Substitutions in a nanobody against a bacterial MPN domain-containing protein

Target, MPN domain-containing protein: MGLKKEHFLVIQLNTKNHILKVETVSIGSLNASIVHPREVFKDAVKNSAASIILGYNHTSGDPHPSREDCQVTERIVKGGILLGIDVIDHVIIGKGNYFSFKEEGMI

Starting nanobody (both chains numbered sequentially): QVQLVESGGGLVQAGDSLRLSCAASGRTSDLFYMGWFRQAPGKERERVASINTMSGRTDYADSVKGRFTISRDNAKRTLYLQMNTLKPEDTAVYYCAARDWDFDDYWGQGTQVTVSS

This is the structural model for those sequences.
């Protein structure tokens, strides 16, 4: 069992896909009112990120996204479209496995 | 649970245009994928065009690129396929498909498109 609490991370990338910053946006259960596009994109806009990757761990060990995970992801993706900061992927980490929204065609 | 109903198929001449519609009902807010597939007699069903409803990204089979356009009207919960410059090879039953966040697939009953030379 990895982390004891769920962490929502934002990896900011430049136009060459080099990492500018890794930011923890939330610790604890994922919630649409806590993980808001405003908070996700705040520093990405400041740092002139070209794109971001979202990272999230499920303390259950099952990386399959919940309905709330999908709702939060959709909101963030649409926010990125408006801001011109592409959401390349959202990767959910479980125990020894992962779920990638991009690999599954959800993004 | 999502229901999909296609319409707009028919018999046309090569070179004509046709517009297919797919009316979606039920819990459509949870869909991340919608698309058009087709199946000609004796062939496997193939993807024609798709749209990702989270990102808006579209994708097309090589055989229809430049001729077909997928679009969506969210207010009417309707998916469209505009088919221009139709060829006899486009003759098939066309199906509307969708996938929700639980990866459940939904299919319509299909609409026949026949393109005569």
């Amino acid at each position: 069992m990895g982390l004891k609490k769920e962490h929502f991370l934002v990896i900011q990338l430049n136009t060459k896909n080099h990492i500018l910053k890794v930011e923890t946006v939330s610790i604890g259960s994922l919630n649409a009112s806590i993980v808001h596009p405003r908070e996700v994109f705040k520093d990405a806009v400041k740092n002139s990120a070209a794109s971001i990757i979202l990272g999230y761990n499920h303390t259950s060990g099952d990386p399959h996204p919940s309905r709330e995970d999908c709702q939060v992801t959709e909101r963030i993706v649409k926010g990125g479209i408006l801001l011109g900061i592409d959401v390349i992927d959202h990767v959910i980490i479980g125990k020894g496995n992962y779920f990638s929204f991009k690999e599954e065609g959800m993004i | 649970q999502v229901q999909l109903v296609e319409s707009g198929g028919g018999l046309v001449q090569a070179g004509d245009s046709l517009r297919l519609s797919c009316a979606a009902s039920g819990r459509t807010s949870d869909l991340f994928y919608m698309g058009w597939f087709r199946q000609a007699p004796g062939k496997e069903r193939e993807r024609v065009a798709s749209i990702n409803t989270m990102s808006g990204r579209t994708d097309y089979a090589d055989s229809v690129k430049g001729r077909f356009t997928i679009s969506r009207d969210n207010a009417k919960r309707t998916l469209y396929l505009q088919m221009n410059t139709l060829k006899p090879e486009d003759t098939a039953v066309y199906y509307c498909a969708a996938r929700d966040w639980d990866f459940d697939d939904y299919w319509g009953q299909g609409t026949q498109v026949t393109v005569s030379s």

All structures and binding effects described here were computed, not measured.

1. With D30E in CDR1 and N52W in CDR2, the candidate was expected to be a weaker binder. Asp30 had formed a salt bridge with target Arg67, while Asn52 had hydrogen-bonded to the backbone of target Gly105 and Met106 and lain against Ile107. No reliable complex emerged. The bulky indole may not have fitted, but the longer acid could also have been responsible.

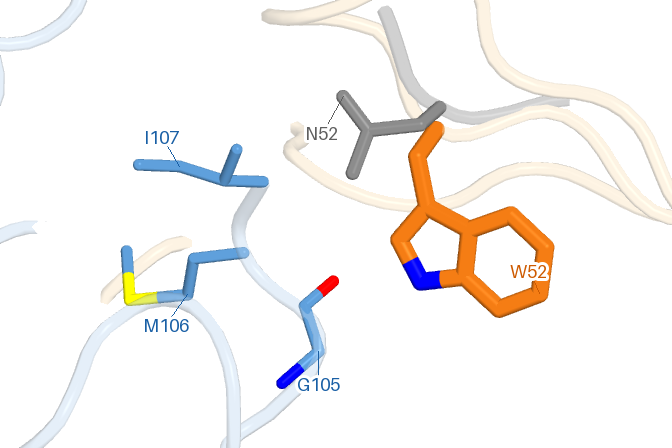
N52W beside target Gly105, Met106 and Ile107, with the old side chain in gray, the new one in orange and target residues in blue. Dashes in these pictures mark polar contacts in a single prediction; the discussion ignores those that don't recur across predictions.

2. Combining N52V with W101F in CDR3 made predicted binding stronger. Val52 exchanged the backbone hydrogen bonds for nonpolar contact with target Met106 and Ile107. Binder Phe101 kept the tryptophan's contacts with target Cys70, Gln71 and Met106, though not Arg67, and Asp30 gained a hydrogen bond to Gln71. Compact hydrophobic groups may have suited the surface around Met106, although neither substitution was tested alone. This candidate became the parent sequence.

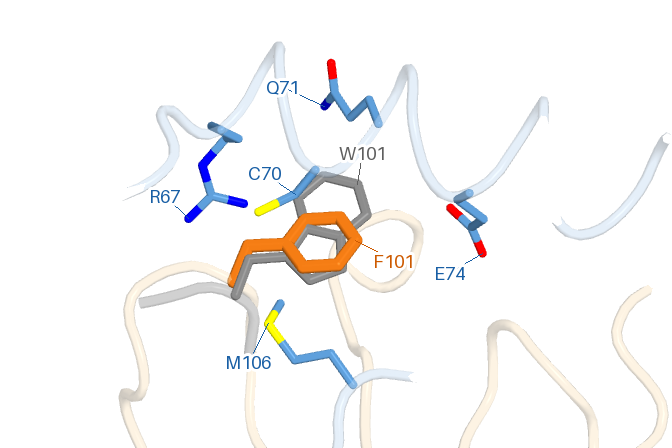
W101F with target Arg67, Cys70, Gln71, Glu74 and Met106.

3. The CDR1 substitution F32P gave much weaker predicted binding. Phe32 had rested against target Met106, and with proline the nanobody could not be placed with confidence. Proline removes the aromatic ring and restricts the backbone, so it may have distorted the loop as well.

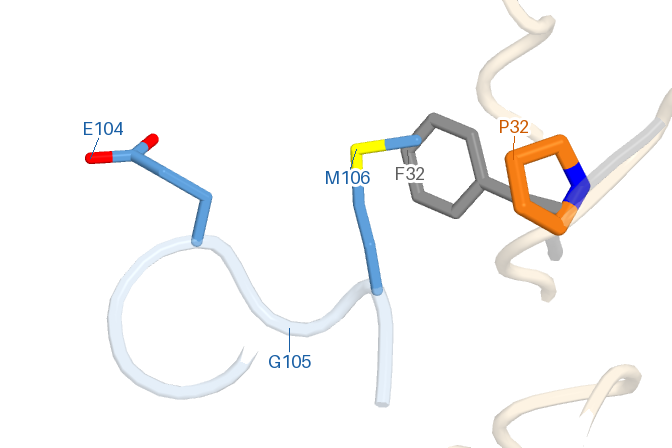
F32P with target Glu104, Gly105 and Met106.

4. The candidate carrying D30G was expected to be a weaker binder than the parent sequence. Asp30 had lain against target Arg67, paired with its charge and hydrogen-bonded to Gln71. Glycine only grazed Arg67, suggesting that the carboxylate had helped hold CDR1 against this helix.

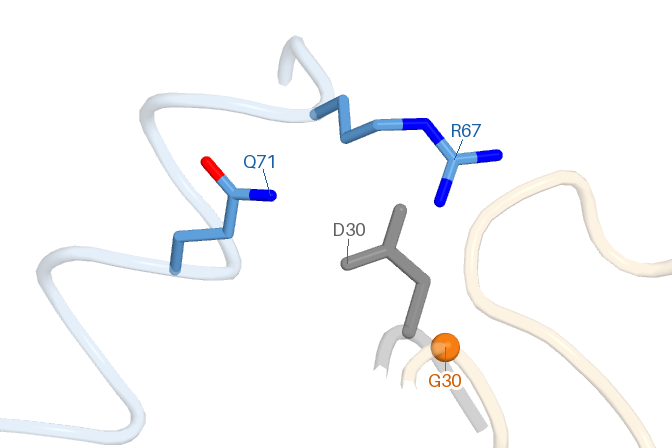
D30G with target Arg67 and Gln71.

5. Predicted binding was weaker with R27Y in CDR1 and D102Y in CDR3. Tyr27 replaced a positive charge near target Arg67 with a hydrogen bond and close contact, an apparent benefit. Tyr102 also touched Arg67 but could not keep the salt bridge made by Asp102. The lost charge pair may have outweighed the relieved repulsion, though the two effects were not separated.

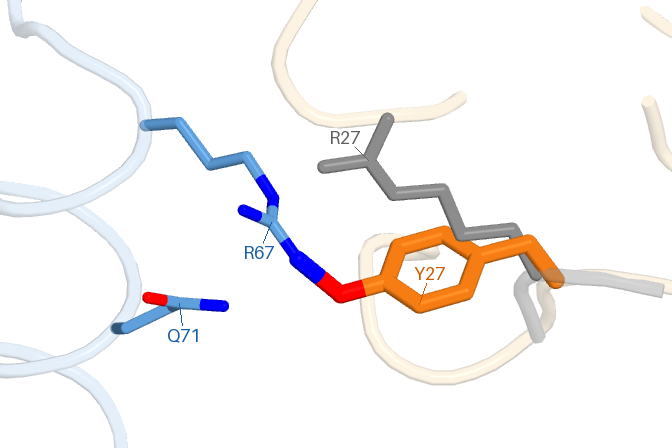
R27Y with target Arg67 and Gln71.

6. D100E, in CDR3, led to weaker predicted binding. Asp100 had formed a salt bridge with target Arg67, whereas Glu100 made no persistent contact with the target. Since the charge was unchanged, the extra methylene probably put the carboxylate out of position.

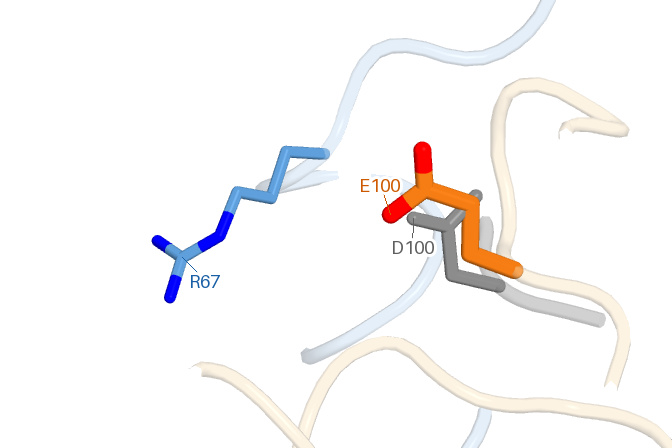
D100E with target Arg67.

7. With F32S, the nanobody was expected to be a weaker binder. Serine scarcely reached target Met106, where the phenyl ring had rested, and a new contact between binder Met54 and target Cys70 did not compensate. A small polar side chain presumably covered the methionine poorly.

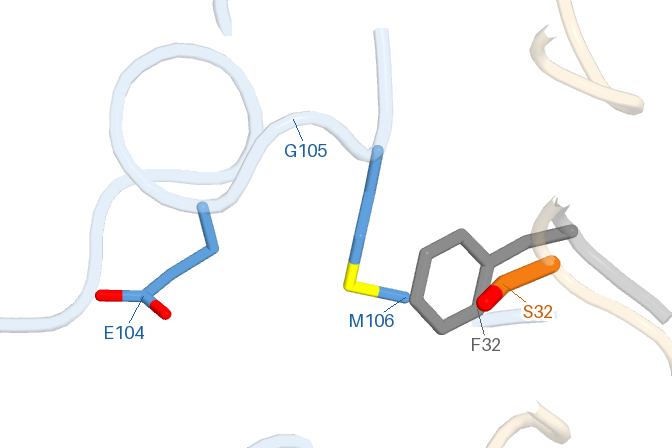
F32S with target Glu104, Gly105 and Met106.

8. Predicted binding was weaker when F32R was introduced. Arg32 kept contact with target Met106 and formed a salt bridge with Glu74. Binder Arg99 also paired with target Glu104, and binder Tyr33 met target Gly105. However, Asp30 lost its salt bridge and close contact with target Arg67. The interface appeared to have shifted, acquiring new charge pairs at the expense of a more useful one.

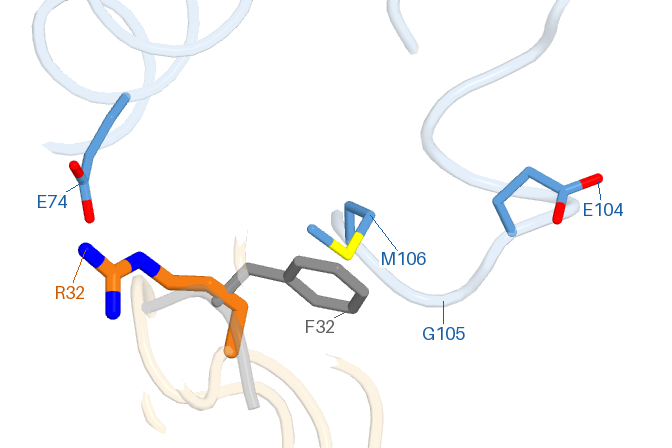
F32R with target Glu74, Glu104, Gly105 and Met106.

9. The CDR2 substitution T53V produced a candidate expected to be a weaker binder. Thr53 had only brushed target Glu74 and Lys78, and valine brushed Glu74 alone. Such marginal contacts explained little, although a hydroxyl may suit these charged neighbors better than a methyl.

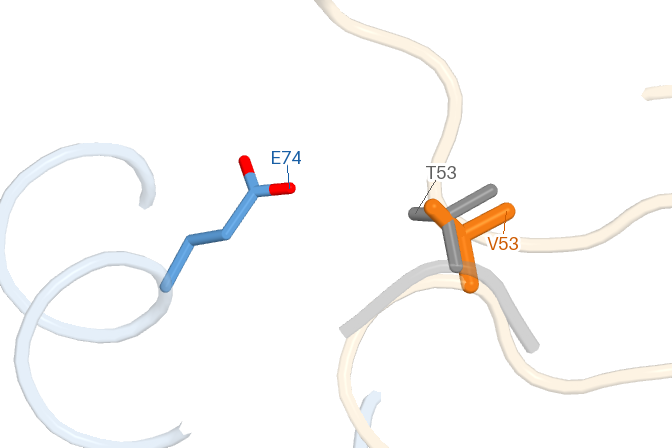
T53V with target Glu74.

10. V52R together with F101Y left predicted binding about the same. Arg52 gave up target Met106 and Ile107 to contact Gly105 and hydrogen-bond to its backbone. Tyr101 kept target Cys70 and Met106, lost Gln71 and hydrogen-bonded to Glu74. Elsewhere, binder Phe103 reached target Glu104, Asp30 lost its bond to Gln71, and Met54 left target Thr73 and Val77. Gains and losses seemed to cancel, and the parent sequence was retained.

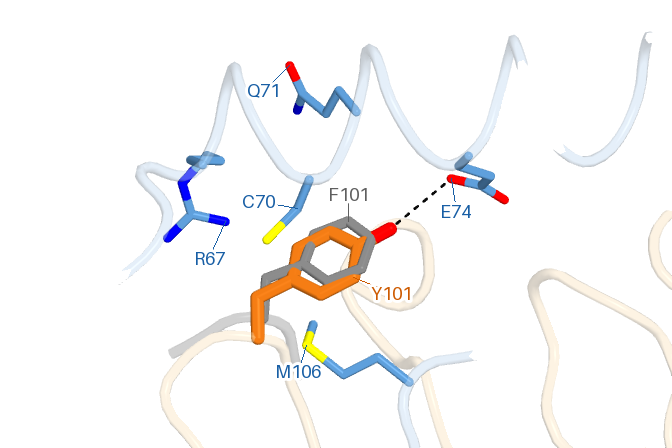
F101Y with target Arg67, Cys70, Gln71, Glu74 and Met106.

11. With R57L in CDR2, predicted binding was much weaker. Arg57 had hydrogen-bonded to the backbone of Ile107, the last residue of the target chain, despite lying near the like charge of target Lys102. Leucine, whose side chain cannot donate a hydrogen bond, yielded no dependable binding arrangement. The polar link had probably been worth more than the repulsion cost.

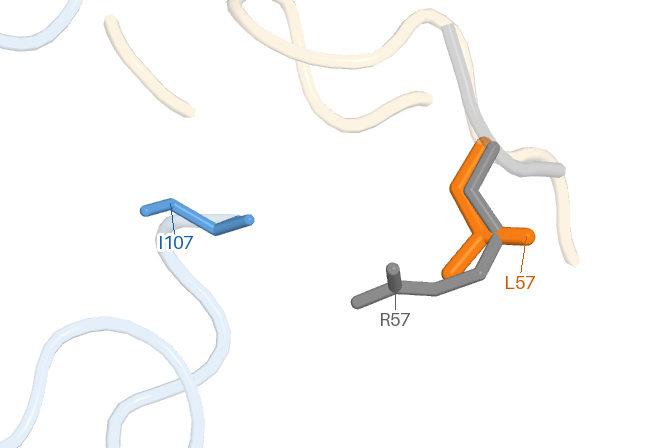
R57L with target Ile107.

12. The candidate with S55T in CDR2 was expected to be a stronger binder. Ser55 had sat at the fringe of target Val77, Ile81 and Ile107, whereas threonine settled against Ile107. Its added methyl probably supplied nonpolar contact while preserving the hydroxyl. The substitution was carried into the parent sequence.

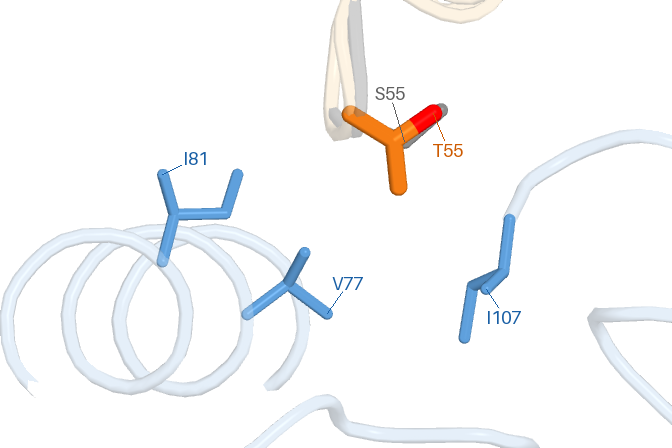
S55T with target Val77, Ile81 and Ile107.

13. Pairing D100M with F101K in CDR3 made predicted binding much weaker. Asp100 had formed a salt bridge with target Arg67, and binder Phe101 in this parent had touched target Arg67, Cys70, Gln71, Glu74 and Met106. The model could no longer position the nanobody reliably. Removing an acid and replacing a central ring with a positive charge near Arg67 could each have contributed.

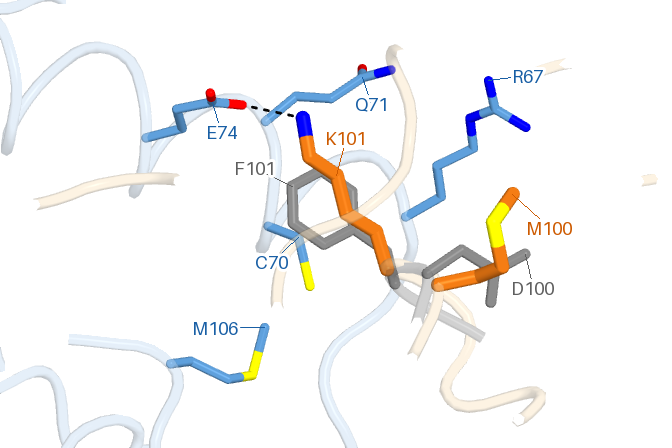
F101K and D100M with target Arg67, Cys70, Gln71, Glu74 and Met106.

14. For S29R with F32R, both in CDR1, predicted binding was weaker. Ser29 had grazed target Glu74, and Arg29 found no lasting partner. Arg32 again touched target Met106 and paired with Glu74, while Asp30 lost its salt bridge to Arg67 and its hydrogen bond to Gln71. The resemblance to candidate 8 suggested that Arg32 drove the rearrangement and that Arg29 did not offset it.

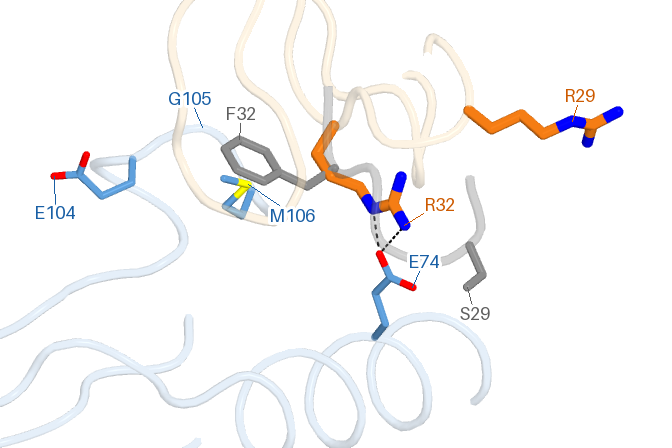
F32R and S29R with target Glu74, Glu104, Gly105 and Met106.

15. The candidate bearing M54I and T55S in CDR2 was expected to be a much weaker binder. Met54 had spanned target Thr73, Glu74, Val77, Phe101 and Met106, and Thr55 had contacted Ile107. No convincing complex was obtained. Ser55 had been tolerated in earlier parents, so the shorter, branched isoleucine was probably the larger problem, being less able to follow this surface than flexible methionine.

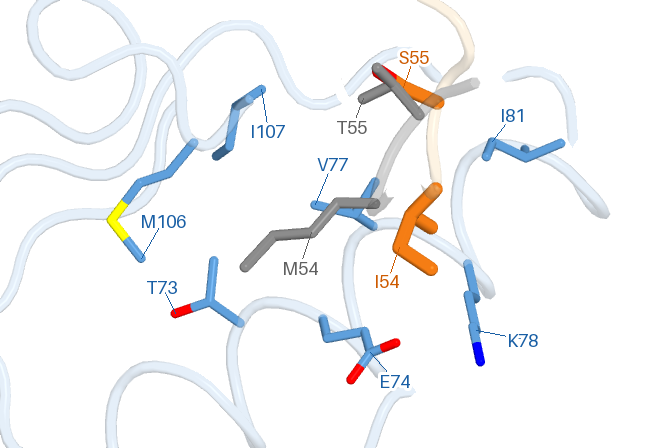
M54I and T55S with target Thr73, Glu74, Val77, Lys78, Ile81, Met106 and Ile107.

16. D105Q, in CDR3, gave stronger predicted binding. Neither the aspartate nor the glutamine made sustained contact with the target, but binder Phe103 gained contact with target Pro65. Removing the charge may have altered how the loop sat, although the contacts did not establish a cause. The substitution was kept.

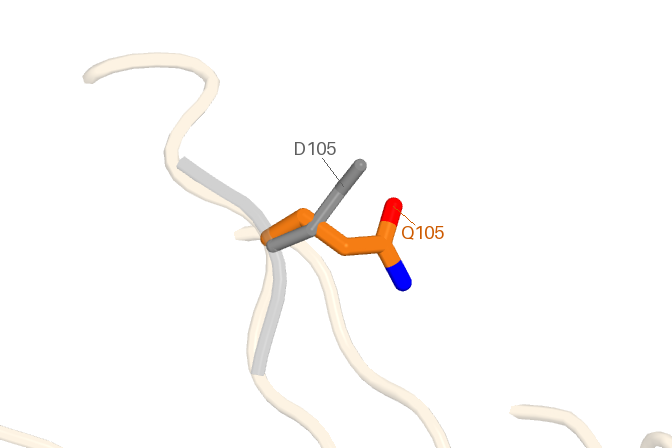
D105Q, with no target residue near enough to be drawn.

Candidate 16 was the best overall, combining N52V, S55T, W101F and D105Q. It was expected to be a much stronger binder than the starting nanobody, although confidence in its modelled interface was moderate.

Final sequence: QVQLVESGGGLVQAGDSLRLSCAASGRTSDLFYMGWFRQAPGKERERVASIVTMTGRTDYADSVKGRFTISRDNAKRTLYLQMNTLKPEDTAVYYCAARDFDFDQYWGQGTQVTVSS

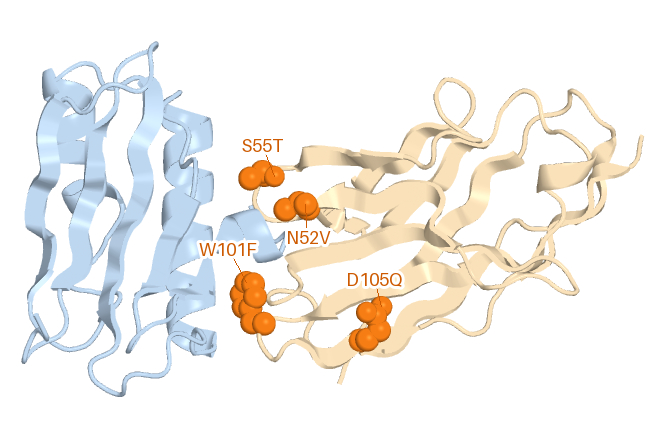
The final complex, with the target in pale blue, the binder in pale orange and side chains that differ from the start as orange spheres.

The predictions favored a hydrophobic cluster around target Met106, formed by binder Phe32, Val52, Met54, Phe101 and Phe103. Position 32 did best with its aromatic ring, and position 54 appeared to need a long, flexible side chain. Valine at 52 and phenylalanine at 101 were favored as a pair, with arginine and tyrosine a comparable alternative. Phe103, which was never varied, extended the interface to target His64, Pro65 and Phe99. At target Ile107, the models preferred threonine at binder position 55 and a hydrogen-bond donor, arginine, at 57.

Target Arg67 was best served by short acidic side chains at binder positions 30, 100 and 102, and every candidate that replaced one of these aspartates had weaker predicted binding, even with glutamate. Outside the main contacts, threonine was preferred to valine at 53 and glutamine to aspartate at 105. The predictions argued against proline, serine or arginine at 32, against leucine at 57, and against gaining a salt bridge to target Glu74 at the cost of one to Arg67. Tryptophan at 52, isoleucine at 54 and lysine at 101 were also suspect, though each was seen only alongside another substitution.